# Designing a nanobody against a Clostridium DUF1657 protein

The target is a DUF1657 domain-containing protein from Clostridium.

Target sequence: MNCYEAMKRMLEIDSKMLELGKLLANAKTVDDKARYEASIDTLELEFIKLKHQLQFTELNTNNPLNL

Starting nanobody, numbered sequentially along the chain: EVQLVESGGGVVQPGGSLRLSCAASGFTLSNYASYWYRQAAGIERELIASIAISGSTKYVKSVKGRFTISRDNSENTMYLQMNSLRAEDTGLYYCAKEDYDDDWLSSPRPLPELYWGQGTLVTVSS

Co-folded model of the target and the binder:
């Protein structure tokens, strides 16, 4: 996965987490709340993983993503 | 091939205990949020316990304090320890995992689909 693809995926994850956060706030059943919370947790871990990959790439390639 | 195989179901007296297993193959179980559901006759499947990728667990009120969900990553297996069983716990027990993939992330669906095991029967009867 290249840097562009990683950044694009991070944006998609952020958008999905925002959507899920709204659904969680309005959830009426224990089932829905558990499912929304678990999906948010999964996406948060993926987001952190991708962020770490991008930070590692910056350190190893003379920081080409440093703006 | 992705598979979830439940085992450990059986007949037990009220107040008894059972340990259910959900053996996963074709994928790494700890990379997905996973669940136990149960289905009594004539009722839709109901969520009873969940375990997140982080290891955080959640339970519905009817089983909290009696059931414990856990995961053994070295055996790629999820467990449900059921204590203080009651007649109303009788049913078919399913494990499930989130089918998290790129298709879901880019879709309008708010939740990933679940991949289901075949189920294991638990009967609480004297």
């Amino acid at each position: 996965m290249n840097c562009y693809e990683a950044m694009k995926r991070m944006l998609e994850i952020d958008s999905k987490m925002l959507e899920l956060g709204k659904l969680l706030a309005n959830a009426k059943t224990v089932d829905d709340k558990a499912r929304y919370e678990a999906s948010i947790d999964t996406l948060e871990l993926e987001f952190i993983k991708l962020k770490h990959q991008l930070q590692f790439t910056e350190l190893n390639t003379n920081n080409p993503l440093n703006l | 091939e992705v598979q979830l195989v439940e085992s450990g179901g059986g007949v037990v007296q009220p107040g008894g205990s059972l340990r259910l297993s959900c053996a996963a193959s074709g994928f790494t179980l700890s990379n997905y949020a996973s669940y136990w559901y149960r289905q009594a006759a004539g009722i839709e499947r109901e969520l009873i316990a969940s375990i997140a990728i982080s290891g955080s667990t959640k339970y519905v009120k009817s089983v909290k304090g009696r059931f414990t969900i856990s995961r053994d990553n070295s055996e790629n297996t999820m467990y449900l320890q059921m204590n203080s069983l009651r007649a109303e716990d009788t049913g078919l027990y399913y494990c499930a995992k989130e089918d998290y993939d790129d298709d879901w992330l880019s879709s309008p669906r708010p939740l990933p689909e679940l991949y289901w095991g075949q189920g294991t029967l638990v009967t609480v009867s004297s």

All structures and binding outcomes described here are computed, not measured.

## Step 1: Y35→Q/L105→Q/L111→Y

This triple mutant is a poorer predicted binder than the starting nanobody, which remains the working design. In the starting binder, Y35 of CDR1 rests against target R35 and A38. In CDR3, L105 lies along target R9, E12, I13 and K16, and L111 meets target R35 and Y36. The variant cannot be placed reliably, so its contacts are unknown. Leucine suits the long carbon stems of arginine and lysine, and more polar replacements may weaken that packing, though the mutations cannot be judged separately.

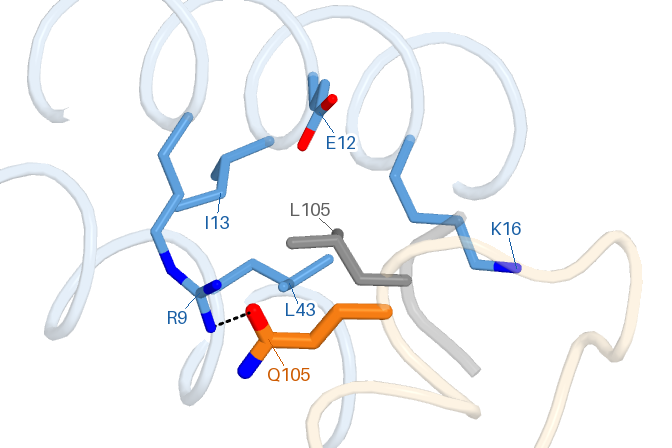
Binder L105→Q beside target R9, E12, I13, K16 and L43, with the old side chain gray, the new one orange and target residues blue. The close-ups each come from a single predicted structure, whose polar contacts are dashed; the text counts only contacts that most of the models share.

## Step 2: Y35→Q/E98→W/W104→S

The result is again a poorer predicted binder, and it is set aside. Besides altering Y35, it changes two CDR3 residues: E98, which hydrogen-bonds to target S39, and W104, which covers target K16 and L43. No dependable complex emerges. Plausibly, tryptophan crowds a polar site at binder position 98 while serine leaves a gap at 104.

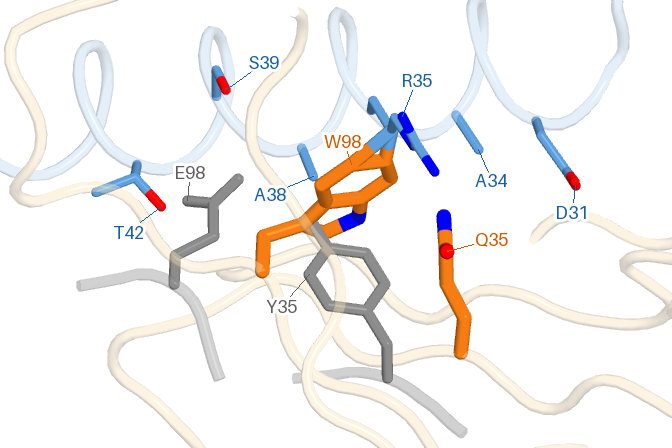
Binder E98→W and Y35→Q near target R35, A38, S39 and T42.

## Step 3: I53→L/Y100→P/S107→I

These mutations make a poorer predicted binder and are not kept. In the working design, I53 of CDR2 touches target T42 and L45, Y100 of CDR3 lies against target T42 and L43, and S107 has a backbone hydrogen bond with target K16. The variant's position on the target is uncertain. Proline removes an aromatic ring and restricts the loop, making it a reasonable but unproven suspect.

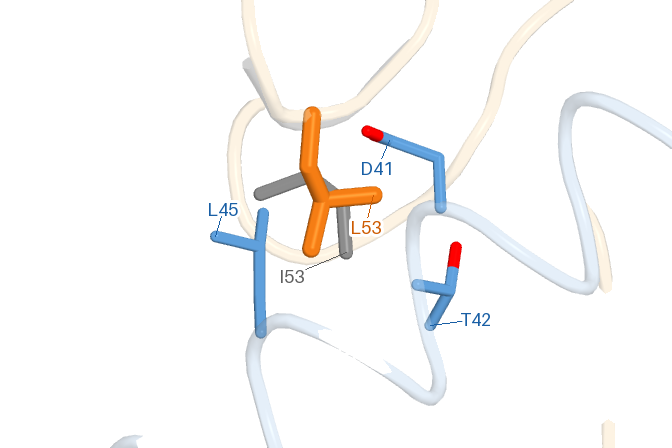
Binder I53→L beside target D41, T42 and L45.

## Step 4: A33→L/E98→Q

This pair gives a comparable predicted binder, so the working design stays. Binder A33 in CDR1 only grazes target A38 and T42, whereas leucine packs against A38. Binder Q98 preserves the hydrogen bond to target S39 and adds one to target R35. Meanwhile, binder Y35 loses target A38 and binder I53 loses target T42, so gains and losses may cancel.

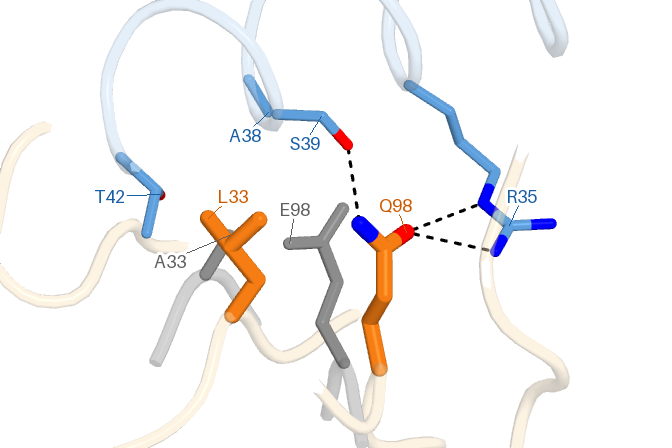
Binder E98→Q and A33→L with target R35, A38, S39 and T42.

## Step 5: E113→P

On its own, this CDR3 mutation yields a poorer predicted binder and is dropped. Binder E113 has no persistent contact with the target, and the variant has no reliable placement, so contacts do not explain the result. Losing the charge or constraining the backbone may shift the loop in this particular sequence.

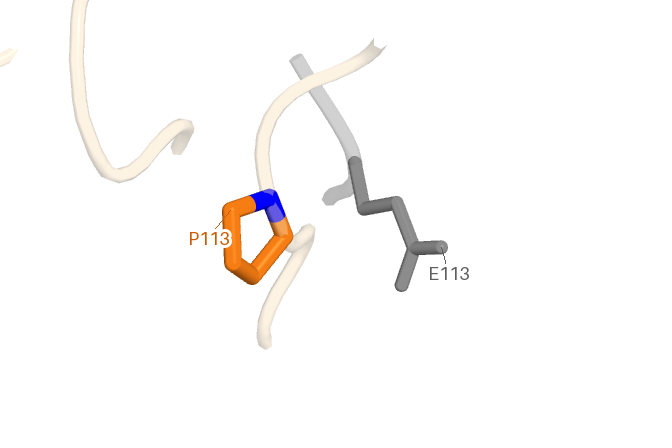
Binder E113→P, overlaid on the working design's pose, with no target residue near enough to draw.

## Step 6: E98→W/L105→F

The double mutant is a poorer predicted binder, leaving the working design unchanged. It replaces the binder carboxylate that bonds to target S39 and the leucine that fits along target R9, E12, I13 and K16. Where the new rings settle is unresolved. Either may be too bulky for its site, since hydrophobic surface helps only when its shape fits.

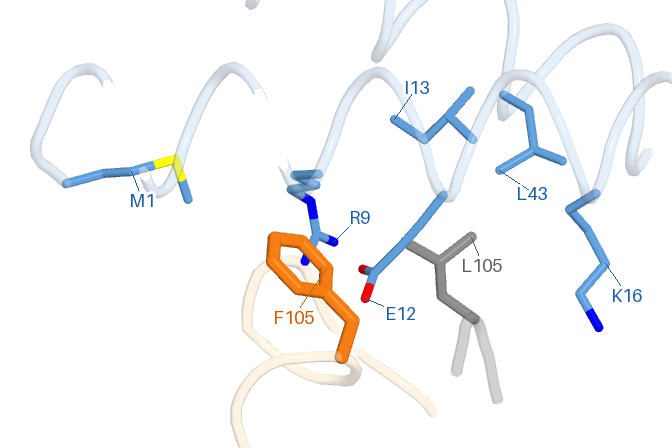
Binder L105→F, overlaid on the working design's pose, near target R9, E12, I13, K16 and L43.

## Step 7: S50→T

Adding a methyl group here in CDR2 produces a similar predicted binder, and the mutation is not adopted. Serine and threonine both just brush target A34. Elsewhere, binder A33 gains packing with target A38 while binder K58 loses its packing with target E37. Such a lightly engaged position seems to tolerate a conservative change.

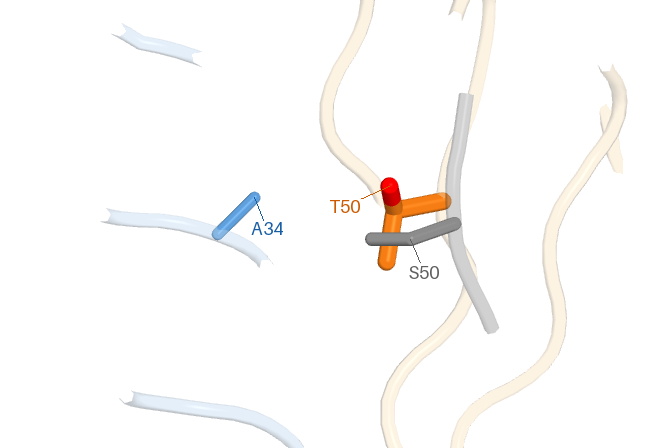
Binder S50→T next to target A34.

## Step 8: I53→S/E98→H/P112→E

Together these make a poorer predicted binder, and none is carried forward. Beforehand, binder I53 packs against target T42 and L45, binder E98 bonds to target S39, and P112 in CDR3 has a backbone hydrogen bond with target R35. Afterwards, no trustworthy arrangement is found. Serine offers little nonpolar surface, histidine changes the bonding geometry, and removing proline may loosen the loop. Any of these could contribute.

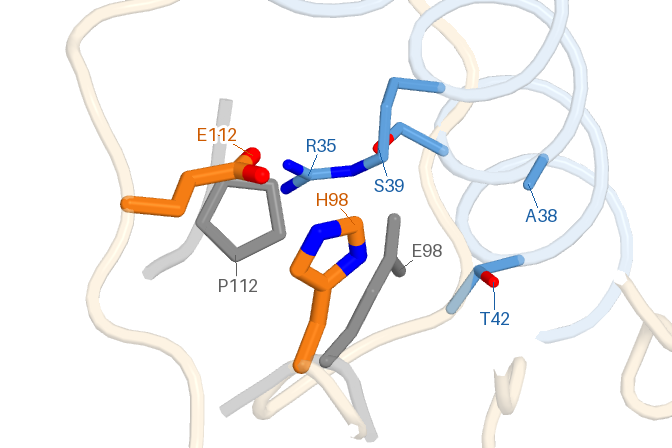
Binder E98→H and P112→E, overlaid on the working design's pose, with target R35, A38, S39 and T42.

## Step 9: R109→E

This CDR3 charge reversal is neither a better nor a poorer predicted binder, so the working design retains arginine. Both residues make a backbone hydrogen bond with target K16, which probably explains why the side chain matters little. New contacts appear between binder A33 and target A38, binder K58 and target A34, and binder E98 and the backbone of target S39, without a clear benefit.

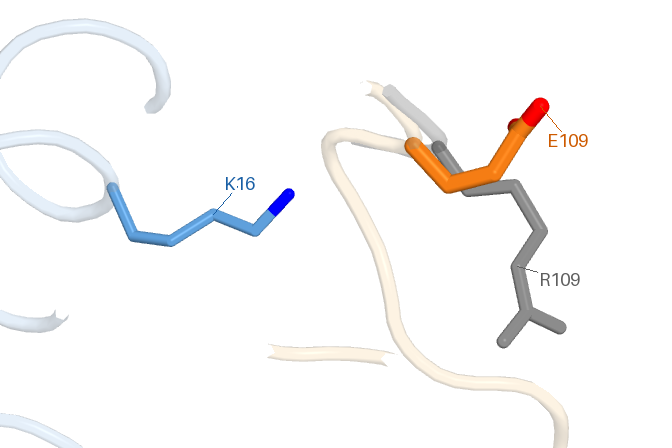
Binder R109→E beside target K16.

## Step 10: A33→P

This mutation gives a far better predicted binder, which becomes the working design. Where alanine only skims target A38 and T42, the CDR1 proline sits against A38. Binder framework residue Y37 now meets target D31, and binder Y100 both packs against and hydrogen-bonds to target S39. In exchange, the binder gives up Y35's packing with target A38, E98's bond to target S39 and D102's salt bridge with target R9.

Leucine also reaches target A38 in step 4, alongside E98→Q, with no net gain, so that contact alone is unlikely to be the explanation. Proline's compact, rigid ring may shape CDR1 so that neighboring residues seat more favorably.

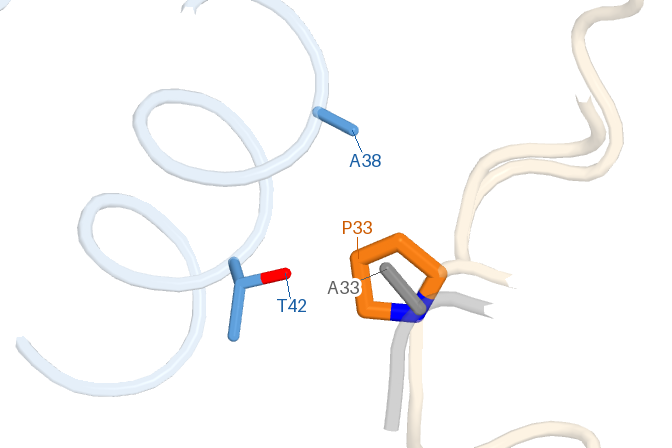
Binder A33→P with target A38 and T42.

## Step 11: S54→H/P112→H/L114→H

Against the new working design, this variant is a far poorer predicted binder and is discarded. Binder S54 in CDR2 lightly touches target D41, while P112 and L114 in CDR3 hold target R35 through a backbone hydrogen bond and packing, respectively. The histidine variant lacks a credible docking position. Its polar rings may disrupt the fit around target R35 or crowd target D41.

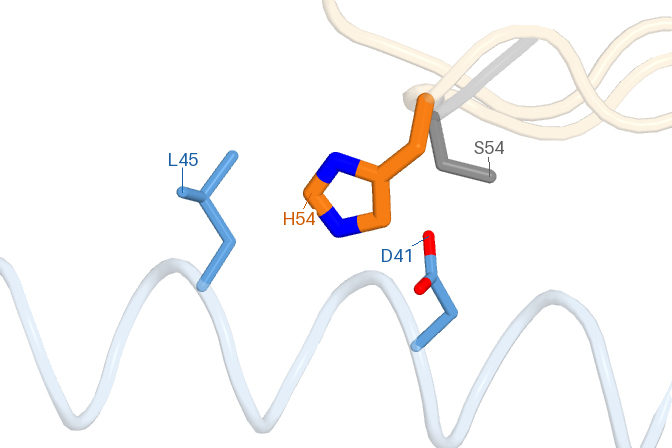
Binder S54→H, overlaid on the working design's pose, near target D41 and L45.

## Step 12: A52→L/E113→P

The pair makes a better predicted binder, and both mutations join P33 in the working design. In CDR2, A52 scarcely reaches target D41, whereas leucine packs against target A38 and D41. Binder position 113 has only a glancing contact with target R35 before and after, and framework L47 loses its packing with target D31.

E113→P alone is unfavorable in step 5. The added leucine packing may outweigh a cost, or P113 may suit a binder that already has P33. This step cannot distinguish the two.

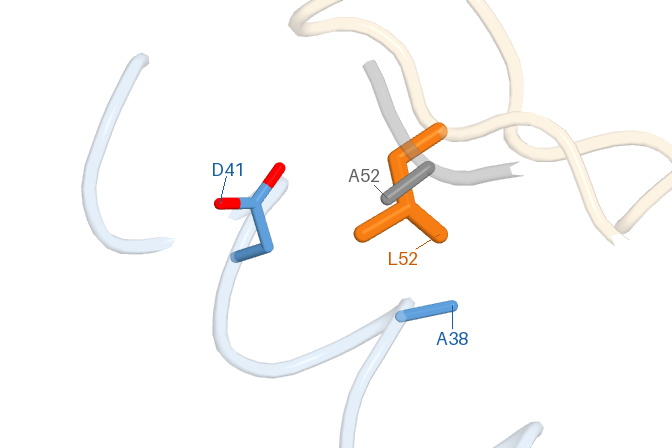
Binder A52→L beside target A38 and D41.

## Step 13: E98→D

Shortening this side chain creates a far poorer predicted binder, so glutamate stays. By now, binder E98 forms a salt bridge with target R35. Aspartate forms it too, so the contacts do not account for the drop. One inference is that reach matters: a shorter side chain may keep the bridge only by straining its surroundings. That would fit the tolerance of glutamine, which matches glutamate's length, in step 4.

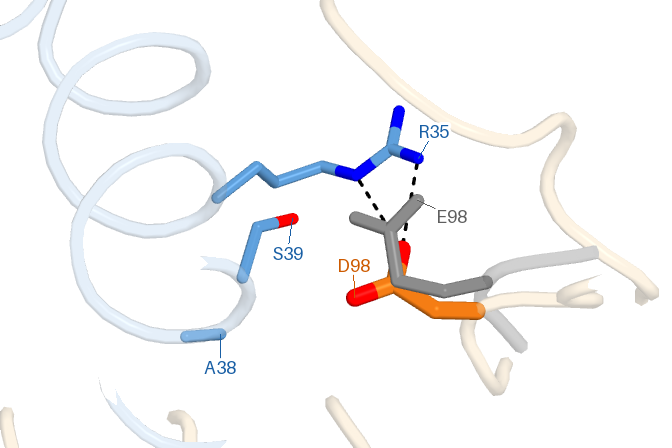
Binder E98→D with target R35, A38 and S39.

## Step 14: Y100→S/L111→F

A far poorer predicted binder results, and neither mutation is retained. Binder Y100 lies against target S39 and T42 and hydrogen-bonds to S39, while binder L111 nestles against target R35 and Y36. The new contacts cannot be assigned with confidence. Serine keeps a hydroxyl but lacks tyrosine's reach and ring, and phenylalanine may be too broad for the leucine site.

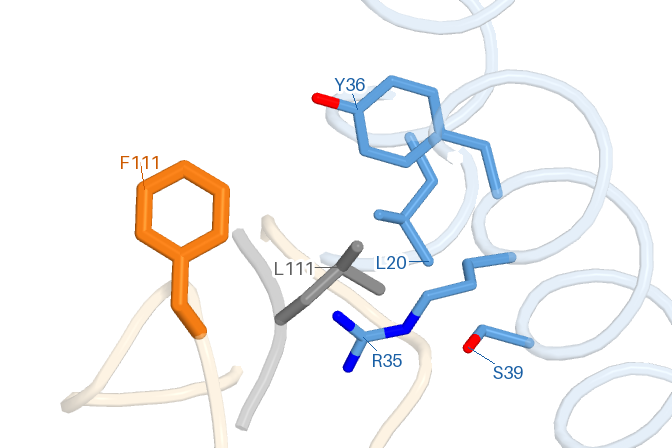
Binder L111→F, overlaid on the working design's pose, among target L20, R35, Y36 and S39.

## Step 15: P33→A/K58→A/P110→L

This combination is a far poorer predicted binder, and the working design stands. It removes binder P33 from target A38, the CDR2 lysine from its salt bridge with target E37, and CDR3 P110 from target L23. No convincing binding geometry remains. Undoing the large gain of step 10 is a likely contributor, although the other mutations may add to the loss.

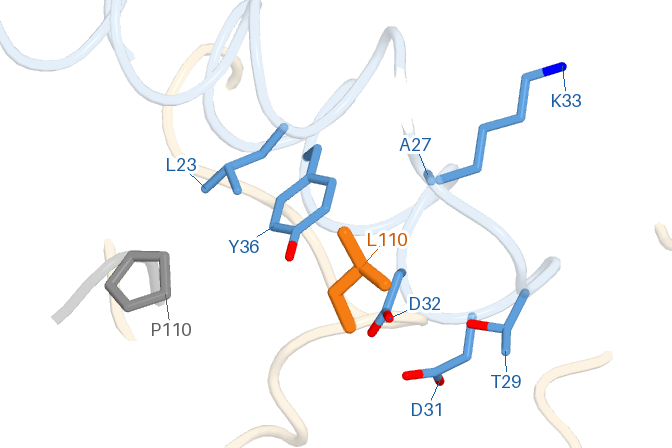
Binder P110→L, overlaid on the working design's pose, near target L23, A27 and Y36.

## Step 16: Y32→V/L52→A/I53→L

These mutations give a better predicted binder and are all carried forward. Position 32 in CDR1 makes no lasting target contact with either side chain. Returning binder position 52 to alanine gives up target A38 but preserves packing with target D41. Binder L53 still covers target T42 and L45 and adds a backbone hydrogen bond with target D41, which binder S54 now also engages through backbone and side-chain hydrogen bonds. In CDR3, P110 gains a backbone bond with target K16 as S107 loses its own, and W104 loses packing with target L20 and S39.

A smaller residue at 52 and different branching at 53 may let CDR2 settle around target D41, but no mutation is isolated here. The presence of I53→L in step 3 shows that a mutation can belong to both favorable and unfavorable combinations.

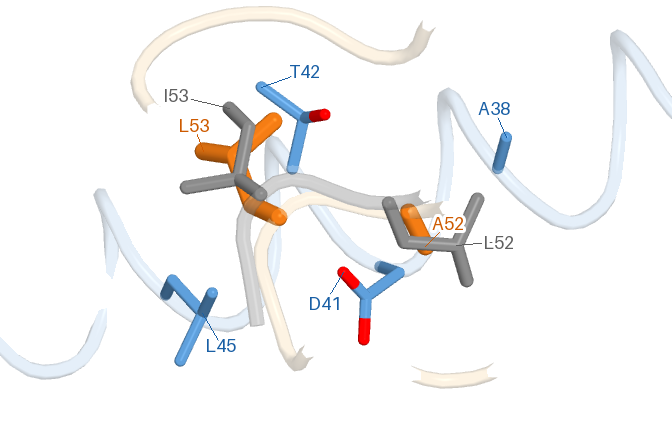
Binder I53→L and L52→A with target A38, D41, T42 and L45.

## The resulting design

The best design comes from step 16. It carries Y32→V/A33→P/I53→L/E113→P and is a far better predicted binder than the starting nanobody, with a confidently modelled interface.

Final sequence: EVQLVESGGGVVQPGGSLRLSCAASGFTLSNVPSYWYRQAAGIERELIASIALSGSTKYVKSVKGRFTISRDNSENTMYLQMNSLRAEDTGLYYCAKEDYDDDWLSSPRPLPPLYWGQGTLVTVSS

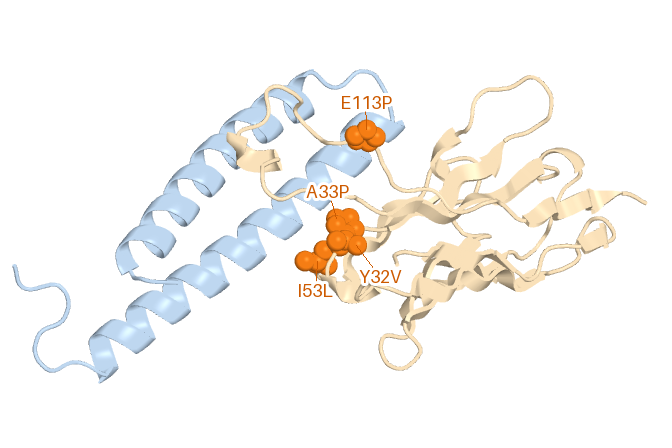
The whole final complex, with the target pale blue, the binder pale orange and side chains that differ from the start as orange spheres.

## What this target wants from a binder

The predictions favor nonpolar packing along the target's helices, secured by well-placed polar bonds. In CDR3, W104 and L105 cover target K16 and L43, with L105 extending to target R9, E12 and I13. Binder P110 meets target L23, L111 fits against target L20, R35 and Y36, and L114 also flanks target R35. Backbone hydrogen bonds tie this loop to target K16 and R35. The favored polar partners are a glutamate at binder position 98 for target R35 and a tyrosine at 100 for target S39.

Outside CDR3, the clearest preference is proline at binder position 33, against target A38. Binder Y35 rests on target R35, and framework Y37 and L47 engage target D31. In CDR2, the best model pairs an aliphatic residue at 53, over target T42 and L45, with small neighbors A52 and S54 beside target D41.

The predictions argue most directly against shortening binder E98. With less certainty, because the mutations come in groups, they disfavor rings at 98, small replacements for Y100 or W104, polar or aromatic replacements for the CDR3 leucines, and loss of the prolines at 33, 110 and 112.